Nanobody mutations at the interface with a Mesorhizobium DUF982 protein

The target is a DUF982 domain-containing protein from an unclassified Mesorhizobium.

Target sequence, possibly one domain of the protein: MTGSSRFERPVVVQVSRHSSERVVFDVNDASNILLRHLHRQTAKRKAAMDACLQVLRGEAHPPVARRAFVAAALEAKLLRSD

The site is mostly helical. A hydrophobic patch of L35, M49, L53 and L56 is accompanied by polar N28, S31, N32, H39 and Q41, basic R36, R45, K46 and R57, and acidic D50.

The binder is a nanobody with this starting sequence: QVQLAESGGGLVQAGGSLRLSCAASGRTSSIPIMGWFRQAPGKERDFVAGIFLVIGNTYYADSVKGRFTITRDNYKNTLYLQMDSLKPEDTAVYYCKGEGPLYSPDSEDDVWGQGTLVTVSS

Predicted structure:
């Protein structure tokens, strides 16, 4: 399970237009963004949190969490590059 | 069917410490993620710290990293926030939050406590 949380390609987000871009390399980075910067409890945010937890528990693979995180980040207008 | 109750707030001098507690009751085994948020007067509610309960991963806001520590007592179903080196800007109502169950992405199933006031005087 070592390294099993890593994304095959990083996701770049910007949490406000006045902050530095952040590079999201793995499920832990994605969880950090979701917990700290996505406060609205939308269906896409909940799906992303659930997918991240599934990967951390060994019940899913990182691409599942990556796709859900990108959808949540796009909805929240944080996505810069995927 | 989960209830959260915070305690441990109060008045403290700058540089001091407090430990907040969040007691969880009800069907607590279904909550995979817990955390602390705070709301300063006239501000919006901000994330402070979070923990994935099964795996133990912890997450902190930049403004509290190195000063605050989130922990959990599995026997008591209690979440803690140890707050050290407190500053006047830490003054806020602190809320405990539980996220879950996450299997229903269309539902509002977050659980919040009632809050506990922390006042840090200079």

Numbering is sequential along each chain and follows no antibody scheme. All structures, and all effects of mutations on binding, are computed rather than measured.

Initially, the binder's CDR1 residues P32 and I33 and CDR2 residues F52 and I55 cover the hydrophobic patch, while its N57 and Y59 hydrogen-bond to target N28. Framework F47 and D62 meet target R36. In CDR3, E99 forms a salt bridge with target R45, and D110 hydrogen-bonds to target Q41.

1. I55V, in CDR2, is predicted to improve binding. Isoleucine rests against target L56, whereas valine, one carbon smaller, contacts both L56 and R57. The shorter side chain may let the loop settle more closely against the helix. The mutation is carried forward.

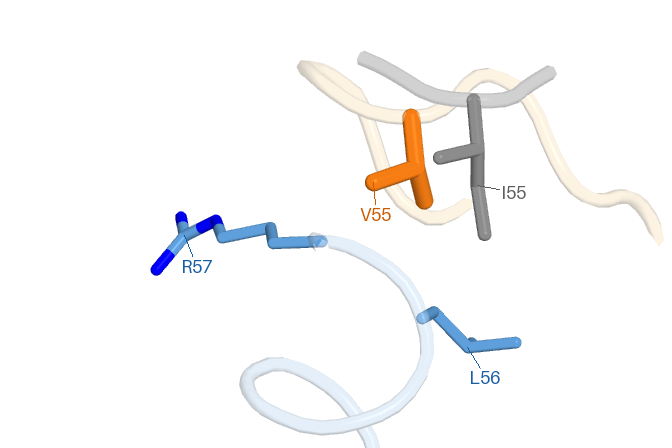
Binder I55V beside target L56 and R57, with the old side chain gray, the new one orange and target residues blue. Throughout, dashed lines are the polar contacts of just the one model drawn; only those that persist from model to model count as bonds in the text.

2. F52L+N57L+E99N is predicted to be strongly deleterious, and no reliable complex is modelled. In the best design so far, binder F52 spans target S31 and the hydrophobic patch, binder N57 bonds to target N28, and binder E99 engages target Q41 and R45. An aromatic ring, a hydrogen-bonding amide and a charge disappear together, so their effects cannot be separated.

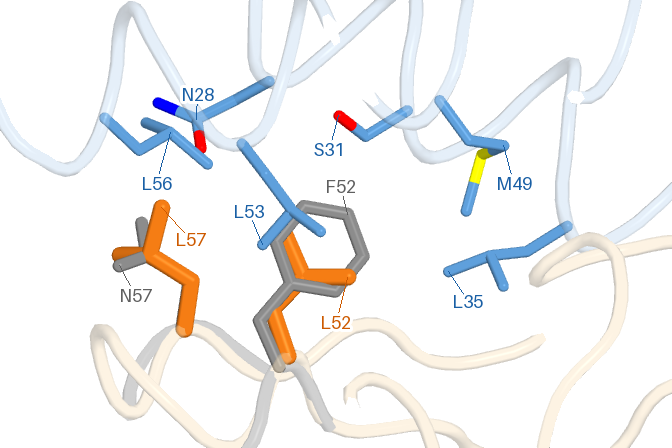
F52L+N57L, overlaid on the earlier pose, with target N28, S31, L35, M49, L53 and L56.

3. With F52W+L102K+S107Q, predicted binding is greatly reduced, and the binder's placement is uncertain. Tryptophan may crowd the patch that phenylalanine covers, while lysine puts a charge where binder L102 lies against target M49 and D50. Binder S107 only grazes target K46, so it has little contact to lose.

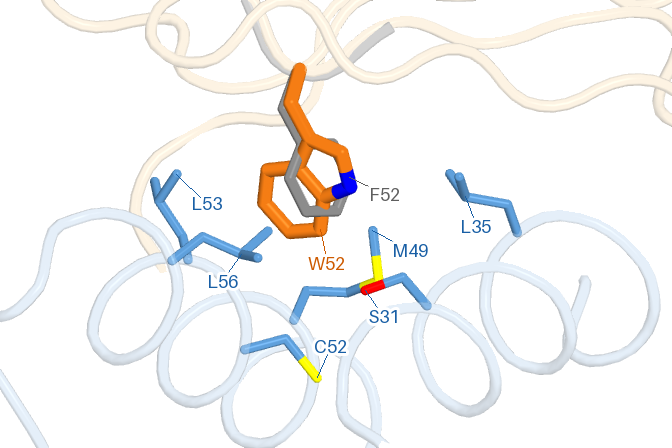
F52W with target S31, L35, M49, C52, L53 and L56.

4. N57S+Y59R+L102N is predicted to impair binding severely. The candidate yields no dependable structure, but it alters both binder residues that hydrogen-bond to target N28. It also removes the tyrosine ring lying along target S31, N32 and L35, and the leucine beside target M49. Any of these losses could matter.

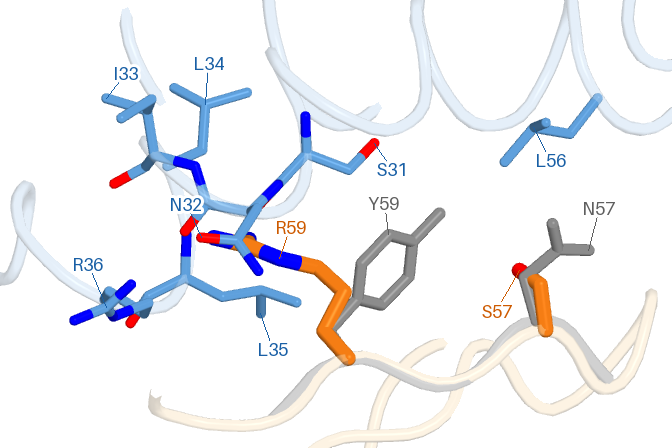
N57S+Y59R, overlaid on the earlier pose, with target S31, N32, I33, L34, L35, R36 and L56.

5. F52M alone is predicted to be deleterious. Methionine keeps the contacts with target S31, L53 and L56 but loses L35 and M49. A flexible chain seems to cover this patch less fully than the ring does, and a new contact between binder V54 and target R57 does not compensate.

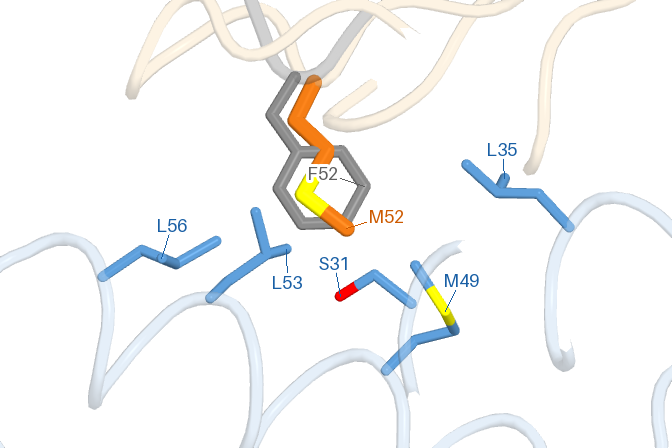
F52M with target S31, L35, M49, L53 and L56.

6. For I33L+V54Y+V55L, predicted binding falls sharply, leaving no clear docking arrangement. Beforehand, binder I33 touches target M49, binder V55 sits against target L56 and R57, and binder V54 just reaches that arginine. Enlarging two adjacent CDR2 residues may crowd the helix, although the altered branching at position 33 could also contribute.

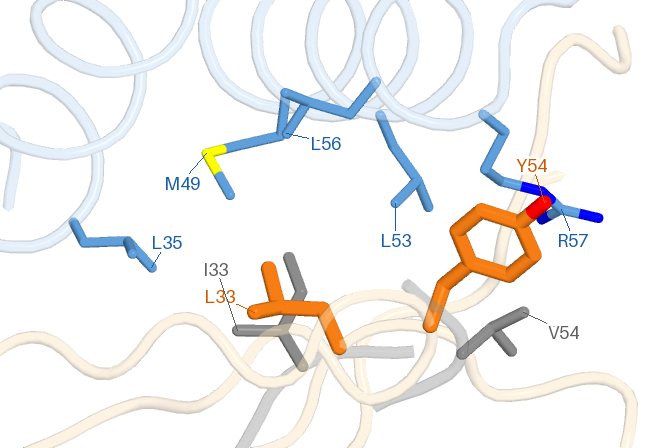
I33L+V54Y with target L35, M49, L53, L56 and R57.

7. F52V+V55F+E99W is predicted to be highly deleterious, and its contacts cannot be assigned. It shrinks the binder residue covering the hydrophobic patch, enlarges the one beside target L56 and R57, and removes the charge paired with target R45. Each is a plausible cause.

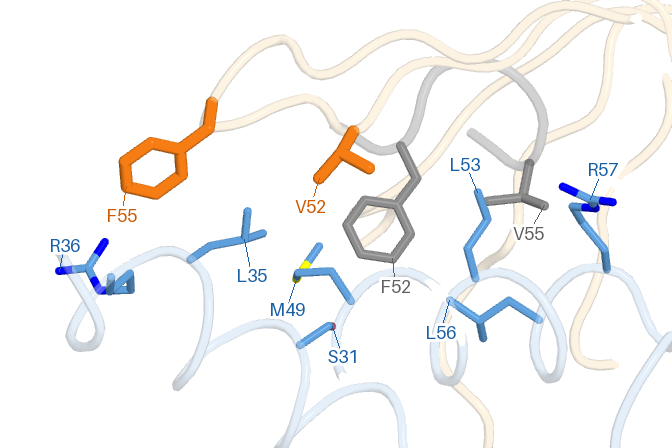
F52V+V55F with target S31, L35, R36, M49, L53, L56 and R57.

8. V54S is predicted to be beneficial. Valine makes only glancing contact with target R57, and serine is similarly marginal beside target L53 and R57, so the contacts do not explain the gain. A small polar group may simply suit this edge of the interface. The best design so far now carries V54S+I55V.

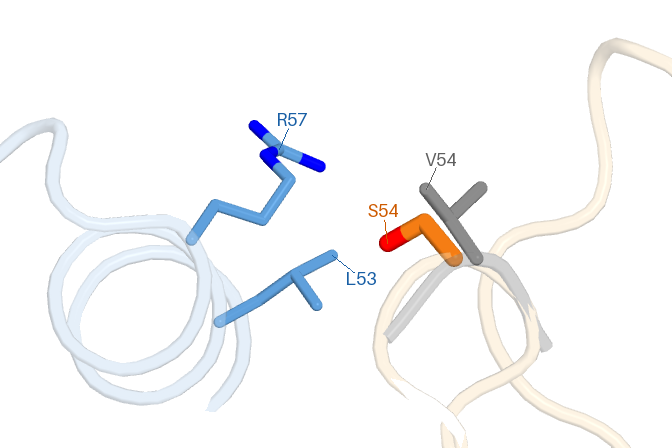
V54S with target L53 and R57.

9. With E99L, predicted binding is much reduced, and no convincing complex emerges. Glutamate forms a salt bridge with target R45, which leucine cannot do. Binder K97 also lies near that arginine in the starting design, so the acid may additionally offset repulsion between two positive charges.

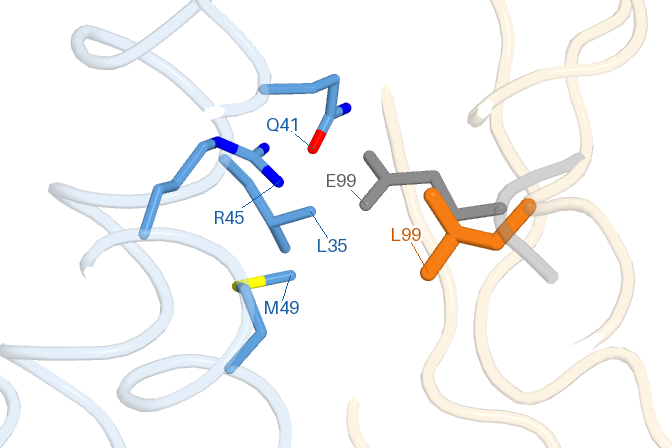
E99L, overlaid on the earlier pose, with target L35, Q41, R45 and M49.

10. V55P is predicted to be neutral. Proline keeps the contact with target L56 but gives up R57, and binder F52 loses target L35. Meanwhile, binder S54 gains a backbone hydrogen bond with target R57, which may balance these losses. Valine stays.

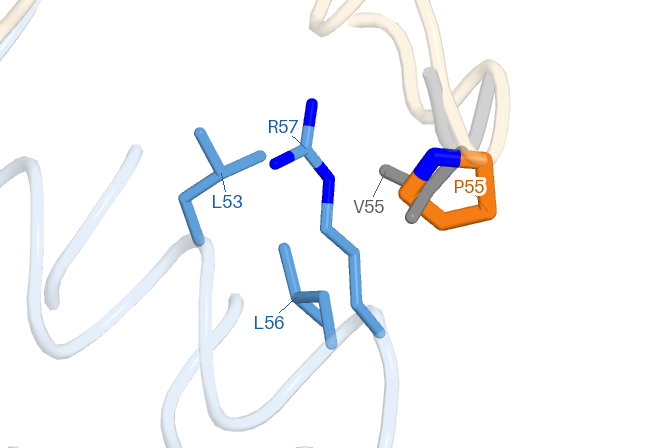
V55P with target L53, L56 and R57.

11. D110K is predicted to impair binding greatly, with no trustworthy placement of the binder. Aspartate touches and hydrogen-bonds to target Q41. Lysine is longer and reverses the charge, which is probably unwelcome at a site rich in basic residues.

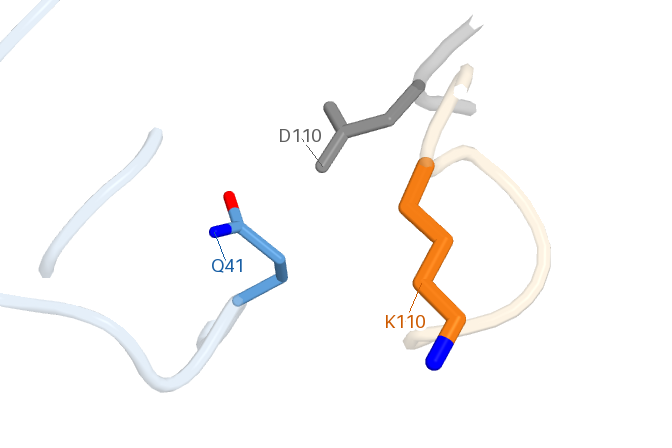
D110K with target Q41.

12. V55Y is predicted to be strongly deleterious. Valine fits against target L56 and R57, whereas the tyrosine candidate has no well-defined bound structure. A large ring probably exceeds the room available, consistent with the preference for valine over isoleucine and the tolerance of proline.

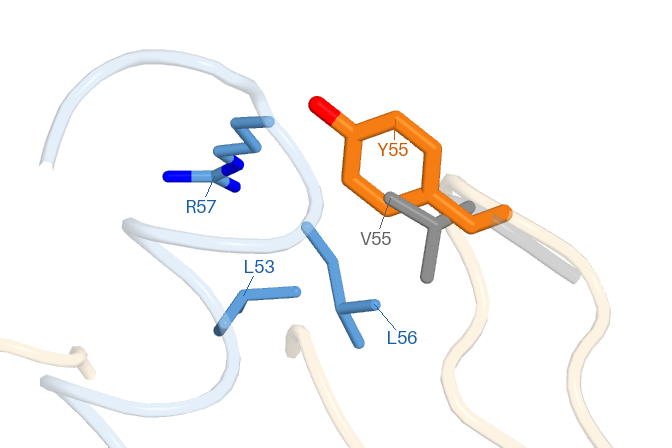
V55Y with target L53, L56 and R57.

13. With F52P+V55A+Y103M, predicted binding drops steeply, and the new interface is unresolved. Both CDR2 mutations remove nonpolar surface from the target's hydrophobic patch, and proline may also distort the backbone. Binder Y103 has no consistent target contact beforehand.

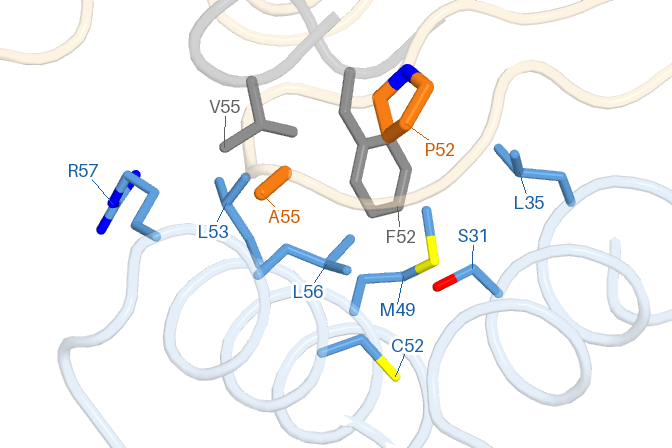
F52P+V55A, overlaid on the earlier pose, with target S31, L35, M49, C52, L53, L56 and R57.

14. Y103A leaves predicted binding essentially unchanged. Neither tyrosine nor alanine at this CDR3 position contacts the target consistently, which suggests that the ring is dispensable in this design. The mutation is not kept.

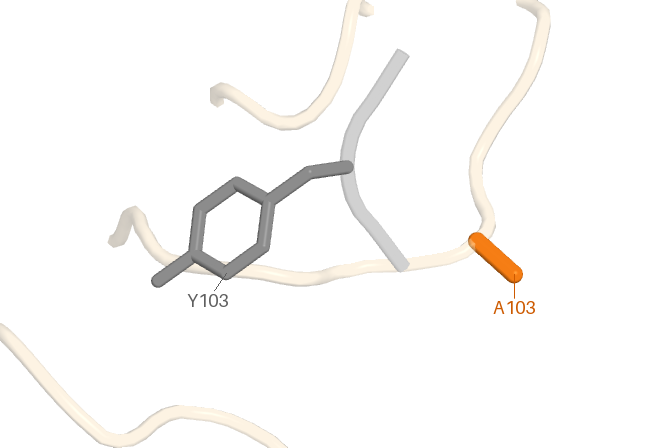
Y103A, with the old binder overlaid on the new pose and no target residue close enough to draw.

15. I33A+F52M+D110A is predicted to improve binding greatly. Binder A33 only brushes target L35 and M49, where isoleucine rested on M49. Binder M52 contacts target S31, M49 and L53, giving up L35 and L56, and binder A110 still touches target Q41 without the hydrogen bond. Elsewhere, target K46 gains a backbone hydrogen bond with binder P101 and a contact with binder L102, while binder D62 loses its salt bridge to target R36. Since F52M alone is unfavorable in candidate 5, the accompanying mutations evidently matter. Smaller side chains may let CDR3 settle closer, but no single mutation can be credited. All three join the best design so far.

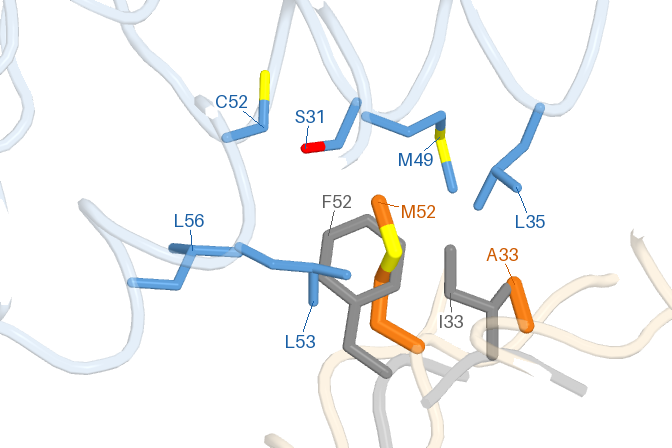
I33A+F52M with target S31, L35, M49, C52, L53 and L56.

16. E99K is predicted to be severely deleterious, and no credible complex is obtained. Glutamate bonds to target Q41 and pairs with target R45, whereas lysine would face that arginine with a like charge. Together with E99L, this suggests a need for an acid here.

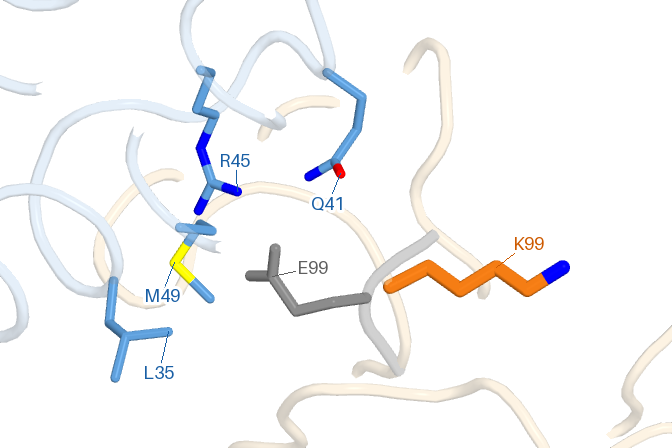
E99K, overlaid on the earlier pose, with target L35, Q41, R45 and M49.

17. V55I restores the starting residue, and predicted binding is reduced. Both side chains contact target L53, L56 and R57, but binder E99 loses its hydrogen bond to target Q41. The local contacts offer no explanation, though the extra carbon might shift the binder. The result agrees with candidate 1.

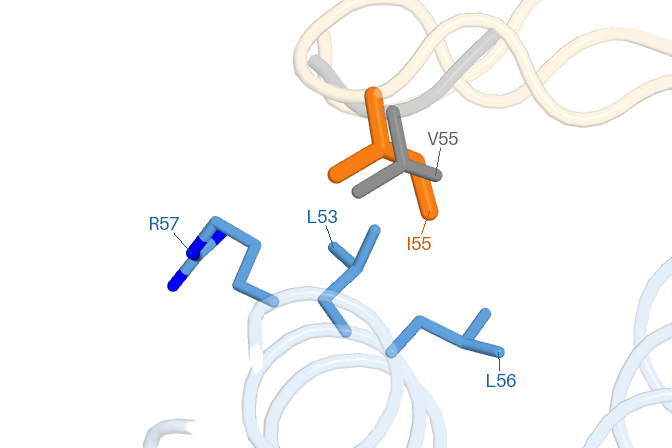
V55I with target L53, L56 and R57.

18. Y59R is predicted to impair binding strongly. Arginine hydrogen-bonds to target N28 and S31 and still touches N32 and L35, but lacks tyrosine's packing against the first two. Binder N57 and E99 lose their hydrogen bonds to target N28 and Q41, respectively. Binder M52 shifts from target M49 to L56, while binder L102 picks up M49. The flat ring may therefore help position the wider interface.

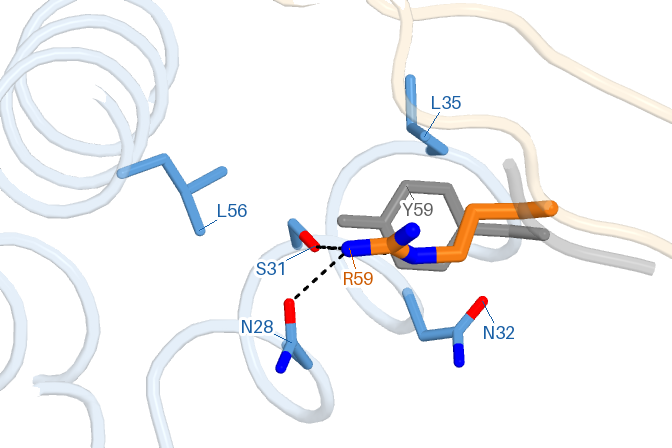
Y59R with target N28, S31, N32, L35 and L56.

19. For V55Y+P101W+P105Q, predicted binding is greatly reduced, and the binder cannot be placed reliably. Tyrosine replaces the valine against target L53, L56 and R57, and candidate 12 suggests that this could suffice. Losing two prolines may also reshape CDR3, where P101 has a backbone hydrogen bond with target K46 and P105 has no lasting contact.

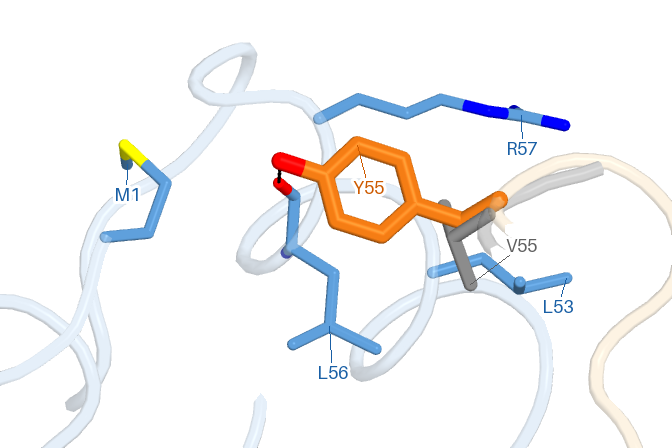
V55Y with target M1, L53, L56 and R57.

The best design overall is candidate 15, which carries I33A+F52M+V54S+I55V+D110A. Its predicted binding is far better than that of the starting design, and its interface is modelled with confidence.

Final sequence: QVQLAESGGGLVQAGGSLRLSCAASGRTSSIPAMGWFRQAPGKERDFVAGIMLSVGNTYYADSVKGRFTITRDNYKNTLYLQMDSLKPEDTAVYYCKGEGPLYSPDSEDAVWGQGTLVTVSS

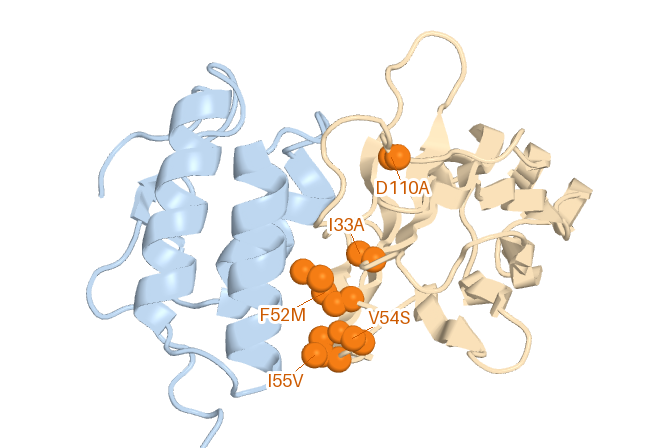
The final complex, with the target pale blue, the binder pale orange and side chains that differ from the start as orange spheres.

The predictions favor a binder that covers the target's hydrophobic patch without crowding it and satisfies the polar residues around it. In CDR2, this means a compact residue at 55, such as valine, against target L53, L56 and R57. Serine suits position 54 and hydrogen-bonds to target R57 in the final model. Tyrosine at 59 lies along the target helix from N28 to L35, sharing N28 with binder N57. Position 52 favors a sizeable hydrophobic side chain: phenylalanine in the earlier setting, or methionine when accompanied by alanines at 33 and 110.

In CDR3, the predictions favor glutamate at 99, facing target R45 and Q41, with binder P101 and L102 against target K46. Framework F37 and F47 add contacts but are never varied. The changes to avoid, on these predictions, are loss of the acid at 99, a bulky residue at 55, arginine at 59 and lysine at 110.